Designing a minibinder against a Hyphomicrobium putative acetyltransferase

A surface that mixes carboxylates with hydrophobic side chains poses a chemical problem. Burying nonpolar groups is favorable, but taking water away from the charges beside them has a cost. This site on a putative acetyltransferase from Hyphomicrobium is such a surface, and the binder is a helical protein of 83 residues. All structures and binding changes here come from computational prediction, and none is measured.

Target sequence: MSNEFPLRPFLPADTMALRDLFAQSIEELTADDYDEDQRLAWAASAADADAFRARLGGTLTLIVQVEGEYLGFGSLKDNKTIDMLYVHPDFAGEGVGSAIADALEKIAGARGAEAVTVDASDTAMPFFEGRGYAAVQRNSVPRDDQWLSNTTMIKPLKDAKAKAETSAKPS

Starting binder: VQEEFEAFFEKYRDTSYMSKRARLLLKLIKFVFKRFKRYYALTGEESEADIAALRALRAKFEAQLEKEAAKRARGISPDAPDD

The predicted pose of the binder on its target:
């Protein structure tokens, strides 16, 4: 097993670095699917650092950090829902998102979840489809004066057999 | 600092026989260097933290390449675990 992308839990001191990564990921990775105003409104949801820290600390948040550099993070809410999954744009397509998703799905399953859900951005949908998630509902979410579409997707853990993990670009 | 790392990247243009670990370290150096250049362009100042990070990463990268050269001399894959 490759340990190229080690995972560790979030600590409050990580907040500002993850906020920067969140904003960079949105700005650079989602432009084909969301316009500039939508991306600015999305990134602004992390503008309140105390609220962002509370969101990260109130969920199971795992970080990929290599040699002091932050490559990605993701969170599992209520042992059921991937709340956040973000990869630094310079490391997109390198397996960072897969490493995080693998860990979150395994933890959810080990703790008794029968399925994992996510509200995936249009950018993230192909990544989750490749992991065995199926779309169940299209949503439109207000962000300031913007509307951003996402899709609720579900992966059954007991019935999610032998789907090969793919190298996919995470959101 | 910029000339130092531009020469470094030229020296290591060919990555074809590096291990996954060495390639990751090199990519981290390029990432920090990009951040260093952006900070300098915006502020006119060199980030001391980025300089320290760049030099520490370079040292780790070059040490990693020495380990890989020793493995090749023994007929072992550069991706094989260390002894």

The target presents Val66, Glu69 and Leu71 on strands, with Glu67, His88, Asp90, Phe91 and Glu94 in loops. The binder meets them mainly with its second helix, where Leu24, Leu25, Leu28, Phe31 and Val32 supply packing. Along that helix, Arg21, Lys27, Lys34 and Arg35 form salt bridges with target Glu67, Glu94, Asp90 and Glu69, respectively. From the third helix, Leu57 and Lys60 also reach target Glu67. This is the first working design, and each candidate is built from and compared with the working design of the moment.

With L28H/L57E, the predicted interaction with the target suffers badly. In the working design, binder Leu28 lies among target Val66, Glu67, Glu69 and Phe91, and binder Leu57 rests against target Glu67. The candidate cannot be placed reliably, so its contacts are unknown. A polar ring may fit the leucine's place poorly, and the new glutamate may repel its acidic neighbor, but the two effects cannot be separated.

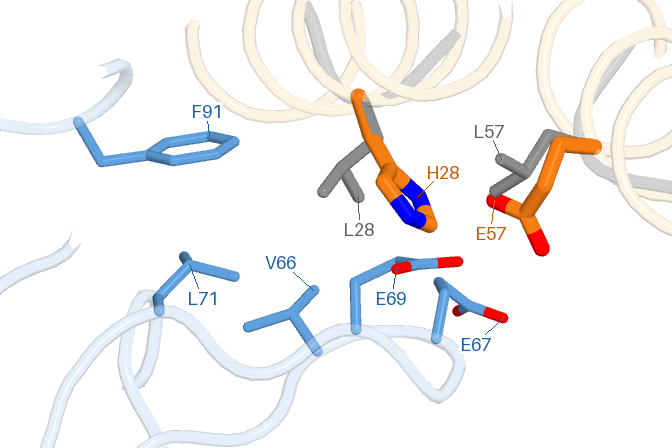
L28H/L57E is laid onto the earlier pose near target Val66, Glu67, Glu69 and Phe91, with old side chains in gray, new ones in orange and target residues in blue. Each close-up shows one of several predicted models, with close polar atoms joined by dashes; the text follows the consensus of the predictions, so the two can differ.

Next is L25Y/L28Y, and the prediction is much weaker binding. Binder Leu25 normally touches target Glu67, beside the patch that binder Leu28 covers. No trustworthy arrangement emerges for the tyrosines. Their large, rigid rings plausibly crowd this surface, though either one could be responsible.

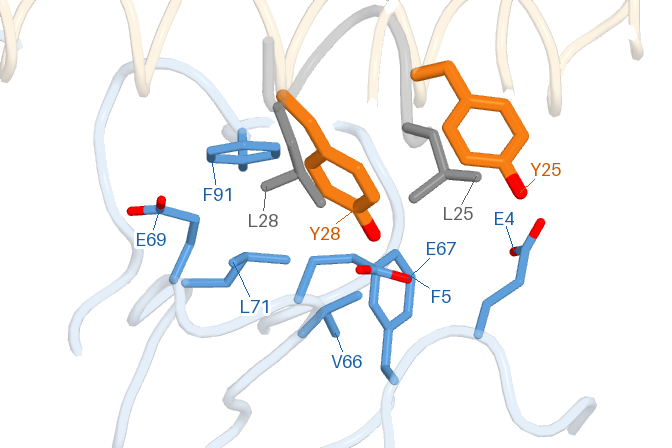
L25Y/L28Y is shown with target Val66, Glu67, Glu69, Leu71 and Phe91.

For K27F, the model flags a possible large loss of affinity. Binder Lys27 donates a hydrogen bond to the backbone of target Asp90, lies against target Phe91 and pairs with target Glu94. The candidate has no dependable bound structure. Phenylalanine offers neither a charge nor a side-chain donor, which suggests that packing alone is not enough here.

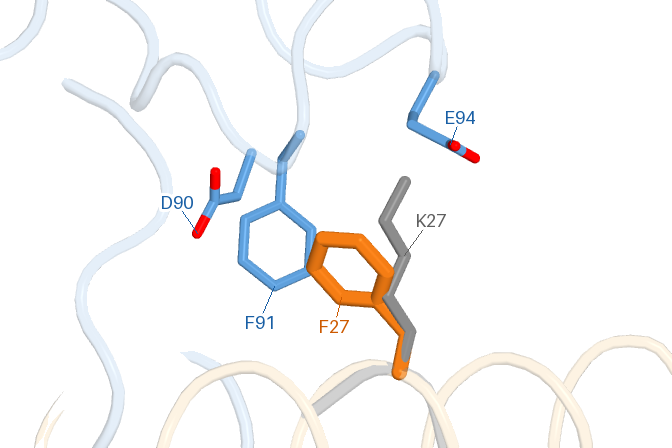
K27F is laid onto the earlier pose beside target Asp90, Phe91 and Glu94.

The Q2E/F31V candidate shows improved predicted binding. Binder position 2, in the first helix, makes no lasting target contact before or after. At binder position 31, phenylalanine covers target Glu69, His88, Asp90 and Phe91, whereas valine reaches only His88 and Asp90. Binder Lys27 also gains packing against target Asp90. Removing a rigid ring may let the helix settle, but neither mutation is tested alone. Both are carried into the working design.

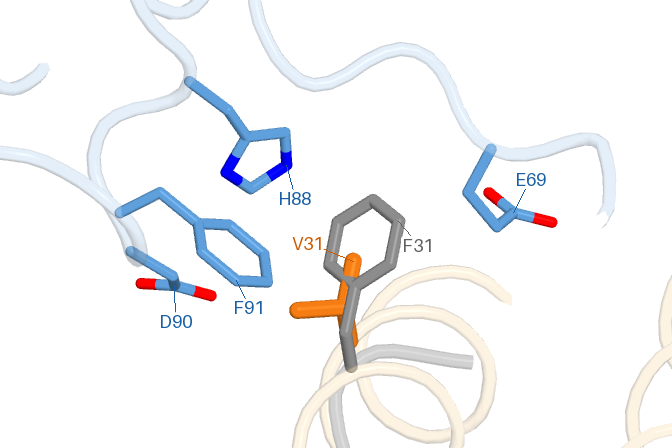
F31V is shown with target Glu69, His88, Asp90 and Phe91.

With L24A/L57F, the modelled interaction suffers. Binder Leu24, which starts against target Val66, now rests on target Phe91, and alanine only grazes that ring. Binder Phe57 keeps target Glu67 and adds Glu69, while binder Val31 and Lys34 gain packing on target Phe91 and Asp90, respectively. However, binder Lys27 loses its hydrogen bond and packing with target Asp90, and binder Leu28 leaves target Val66. The new contacts apparently do not repay those losses.

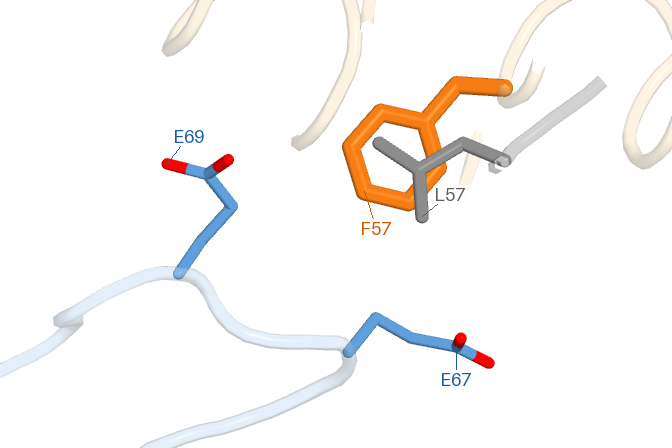
L57F is shown with target Glu67 and Glu69.

Next is L28V/K34I, and the prediction is sharply reduced binding. Valine shortens the centrally packed binder Leu28, while isoleucine removes the charge with which binder Lys34 now bridges target Glu28 and Asp90. The candidate's placement is too uncertain to read contacts from. Lost reach and lost charge could both matter, and both new residues are beta-branched, a shape that helices tend to disfavor.

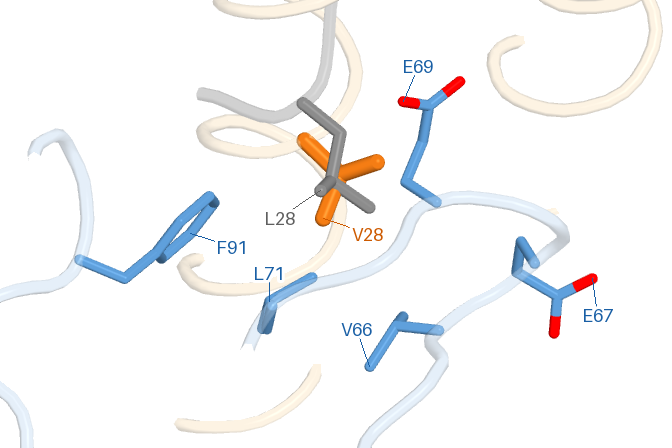
L28V is shown with target Val66, Glu67, Glu69, Leu71 and Phe91.

For E6D/K27P, the model points to a large loss of affinity. Binder position 6 has no persistent target contact in either form. Binder Pro27 still touches target Phe91 but gives up the lysine's links to target Asp90 and Glu94, and extra packing by binder Val31 and Lys34 does not compensate. Proline also lacks the amide hydrogen that a helix uses, making it the likelier cause.

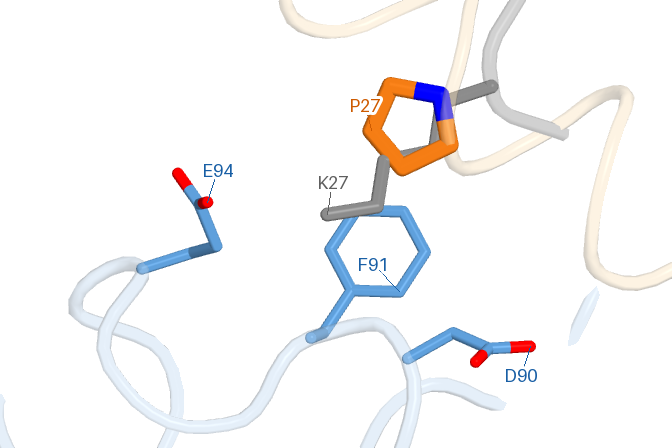
K27P is shown with target Asp90, Phe91 and Glu94.

The V31M candidate shows stronger computed binding. Binder Met31 retains valine's contacts with target His88 and Asp90 and extends to target Glu69, Leu71 and Phe91. Binder Leu28 now reaches target Leu71 too. Methionine is long, unbranched and flexible, so it can probably follow this surface to Leu71, which even the original phenylalanine does not contact. V31M joins Q2E in the working design.

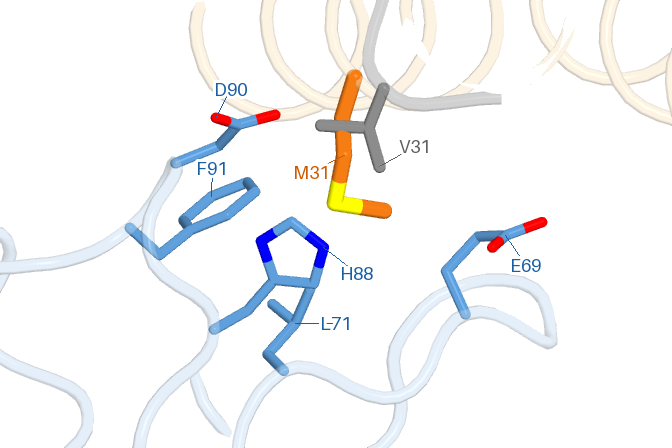
V31M is shown with target Glu69, Leu71, His88, Asp90 and Phe91.

With K27W/M31L, the predicted interaction suffers severely, and no reliable complex emerges. Tryptophan cannot reproduce the salt bridge from binder Lys27 to target Glu94, and leucine has less reach than binder Met31. The result resembles that of K27F, so it says little about whether leucine alone would suit binder position 31.

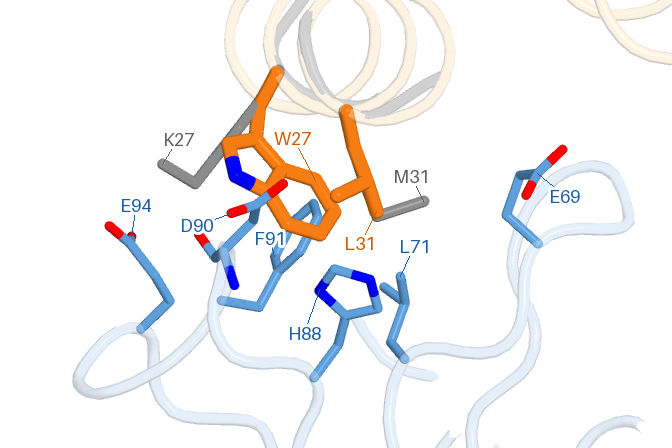
K27W/M31L is laid onto the earlier pose near target Leu71, Asp90, Phe91 and Glu94.

Next is K27E/M31S, and the prediction is far weaker binding. Binder Glu27 keeps only target Phe91 and brings a negative charge to where lysine engages target Asp90 and Glu94. Binder Ser31 hydrogen-bonds to target Asp90 and still touches Phe91, but loses Glu69, Leu71 and His88. Binder Leu28 also loses target Leu71. Repulsion and thinner packing may both contribute.

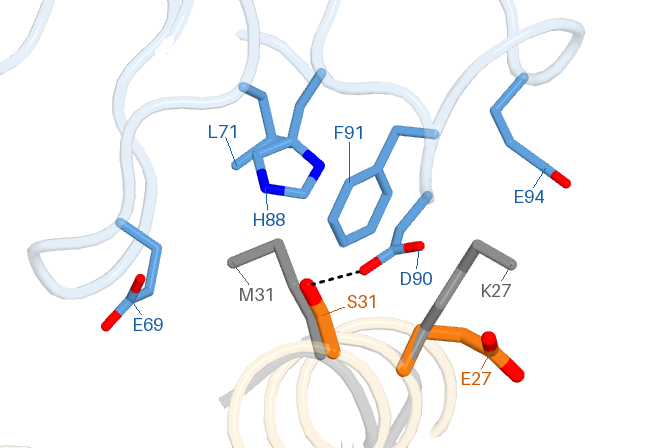
K27E/M31S is shown with target Glu69, Leu71, His88, Asp90, Phe91 and Glu94.

For K27R, the model suggests little change in affinity. Binder Arg27 preserves the hydrogen bond to the target Asp90 backbone, the packing on Phe91 and Glu94, and the salt bridge to Glu94. Elsewhere, binder Lys34 regains target Glu28 while binder Leu25 loses target Glu67. Arginine, like lysine, carries a positive donor group on a long stem, which seems to be what this position needs. The working design keeps lysine.

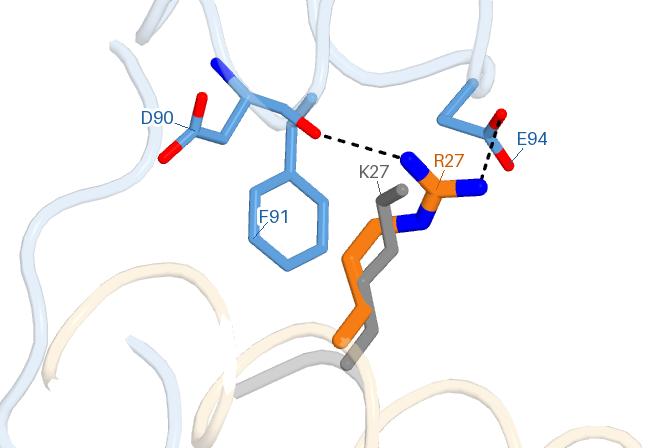
K27R is shown with target Asp90, Phe91 and Glu94.

The M31S/R35Y candidate shows greatly reduced predicted binding. Binder Ser31 again trades broad packing for a hydrogen bond to target Asp90. Binder Tyr35 hydrogen-bonds to target Glu28 and touches His88, but arginine's salt bridge to target Glu69 is gone. Binder Leu25 and Leu28 also lose some packing, although binder Lys34 picks up target Glu28. The new polar contacts appear to be poor compensation, with each mutation's share unresolved.

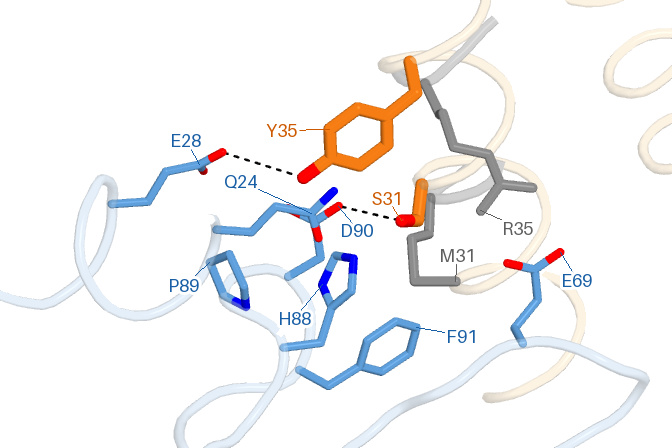
M31S/R35Y is shown with target Glu28, Glu69, His88, Asp90 and Phe91.

With M31K/K34N, the computed interaction is essentially unaffected. Binder Lys31 lies along target Leu71, His88, Asp90 and Phe91, much as methionine does, and forms a salt bridge with target Glu69. Binder Asn34 replaces a salt bridge and packing at target Asp90 with a hydrogen bond. Lysine's hydrocarbon stem seems able to stand in for methionine, though a gain at one position could mask a loss at the other. Neither mutation is kept.

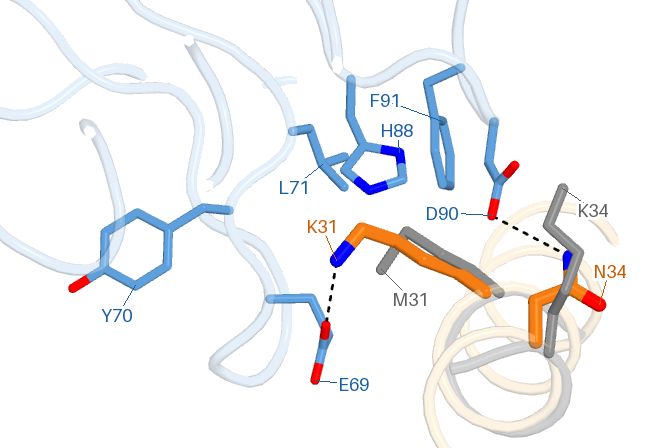
M31K/K34N is shown with target Glu69, Leu71, His88, Asp90 and Phe91.

Next is L24H/K27R, and the prediction is reduced binding. Binder His24 keeps target Phe91, touches Glu4 and Phe5, and hydrogen-bonds to Glu4 and Glu94. Binder Arg27 maintains lysine's interactions, but binder Leu25 and Leu28 lose target Glu67 and Val66, respectively. Since K27R alone is about neutral, histidine is the likelier cause, perhaps because its new partners draw the helix away from its old packing.

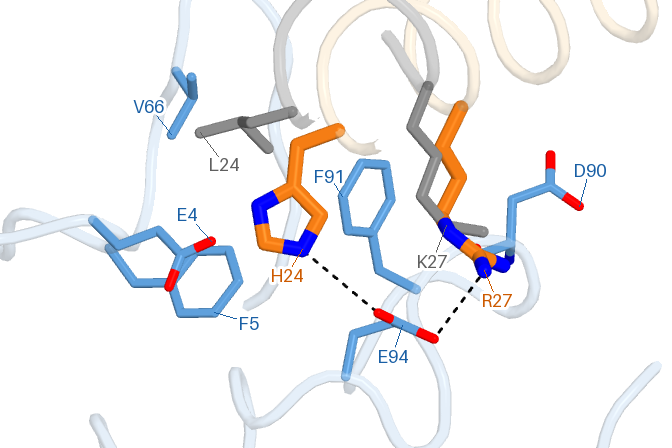
L24H/K27R is shown with target Glu4, Phe5, Asp90, Phe91 and Glu94.

For L24R, the model flags a possible loss of affinity. Binder Arg24 leaves target Phe91 to form a salt bridge with target Glu4. Meanwhile, binder Leu28 loses target Val66 and Leu71, and binder Lys60 loses its packing on target Glu67. Every candidate altered at binder position 24 breaks the contact with target Val66, which suggests that Leu24 helps seat its neighbors. Even on an acidic surface, a new salt bridge may cost more than it returns.

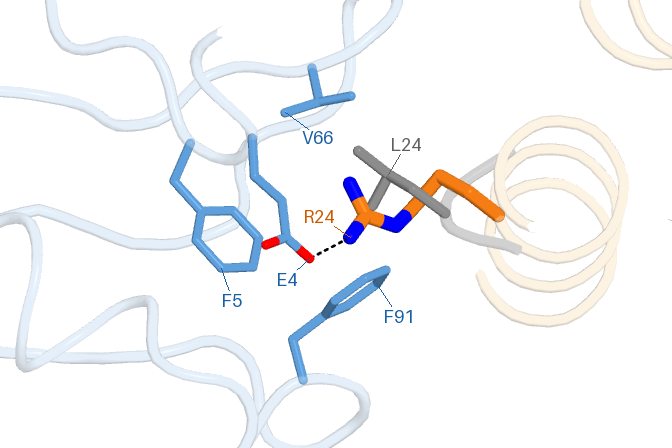
L24R is shown with target Glu4, Phe5, Val66 and Phe91.

The K27Y candidate shows weaker predicted binding. Binder Tyr27 still lies against target Phe91 and Glu94, but lacks the salt bridge to Glu94 and the hydrogen bond to the Asp90 backbone. With the other contacts unchanged, this is fairly direct evidence that lysine's charged tip contributes something beyond the packing of its stem.

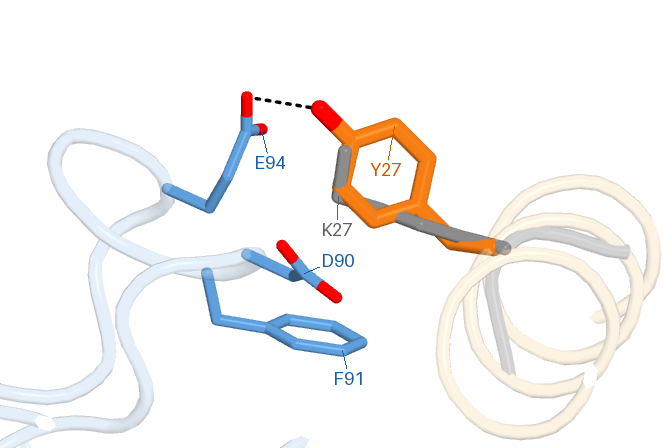
K27Y is shown with target Asp90, Phe91 and Glu94.

With V32L/R35V, the modelled interaction suffers heavily. Binder Val32 and Arg35 both engage target Glu69, through packing and a salt bridge, respectively, and the candidate cannot be positioned with any certainty. Both candidates that remove binder Arg35 fare very poorly, hinting that its charge matters, but each carries another mutation. Here, crowding by the larger leucine is also possible.

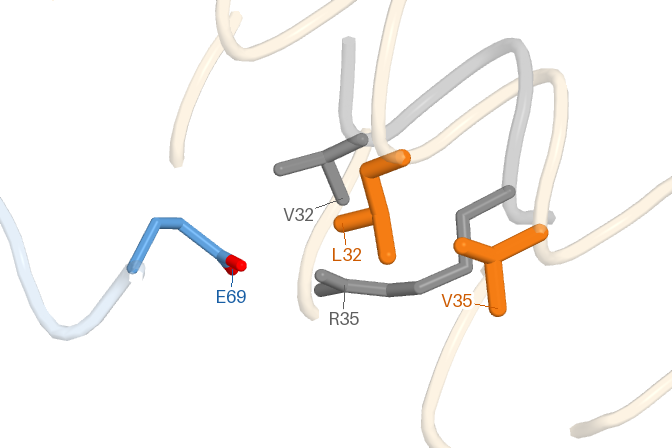
V32L/R35V is shown with target Glu69.

The best design overall is the starting binder with Q2E/F31M, reached by way of valine at position 31. It is predicted to bind far better than the start, and its interface is modelled with confidence.

Final binder: VEEEFEAFFEKYRDTSYMSKRARLLLKLIKMVFKRFKRYYALTGEESEADIAALRALRAKFEAQLEKEAAKRARGISPDAPDD

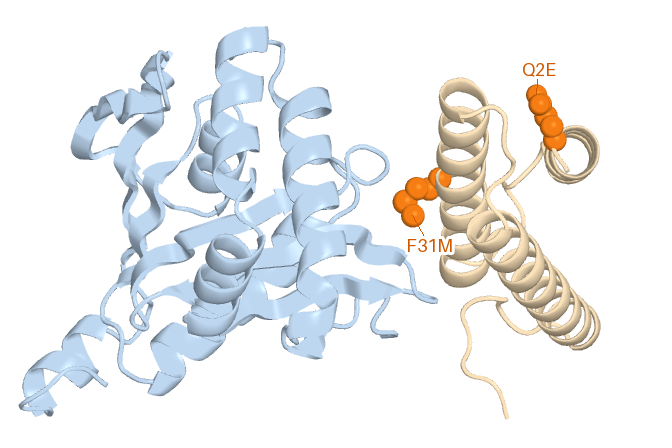
The final complex is shown with the target in pale blue, the binder in pale orange and the Q2E/F31M side chains as orange spheres.

The predictions favor a binder helix with a fitted nonpolar center and positive charges around it. At binder position 28 they favor leucine, lying across target Val66, Leu71 and Phe91, although its replacements are only tested alongside other mutations. Binder position 31 does best with a long, flexible side chain that reaches target Leu71, meaning methionine or possibly lysine. Binder position 24 favors leucine against target Phe91, and binder position 27 favors lysine or arginine, joining target Glu94 to the Asp90 backbone.

With less direct support, the predictions favor keeping binder Arg35 opposite target Glu69 and a hydrogen-bond donor at binder position 34 opposite target Asp90. Binder Arg21 and Lys60 pair with target Glu67 but remain untested. The changes to avoid in the binder are aromatic, acidic or proline residues at 27, rings or a shorter side chain at 28, serine at 31, and new polar contacts that come at the expense of the central packing.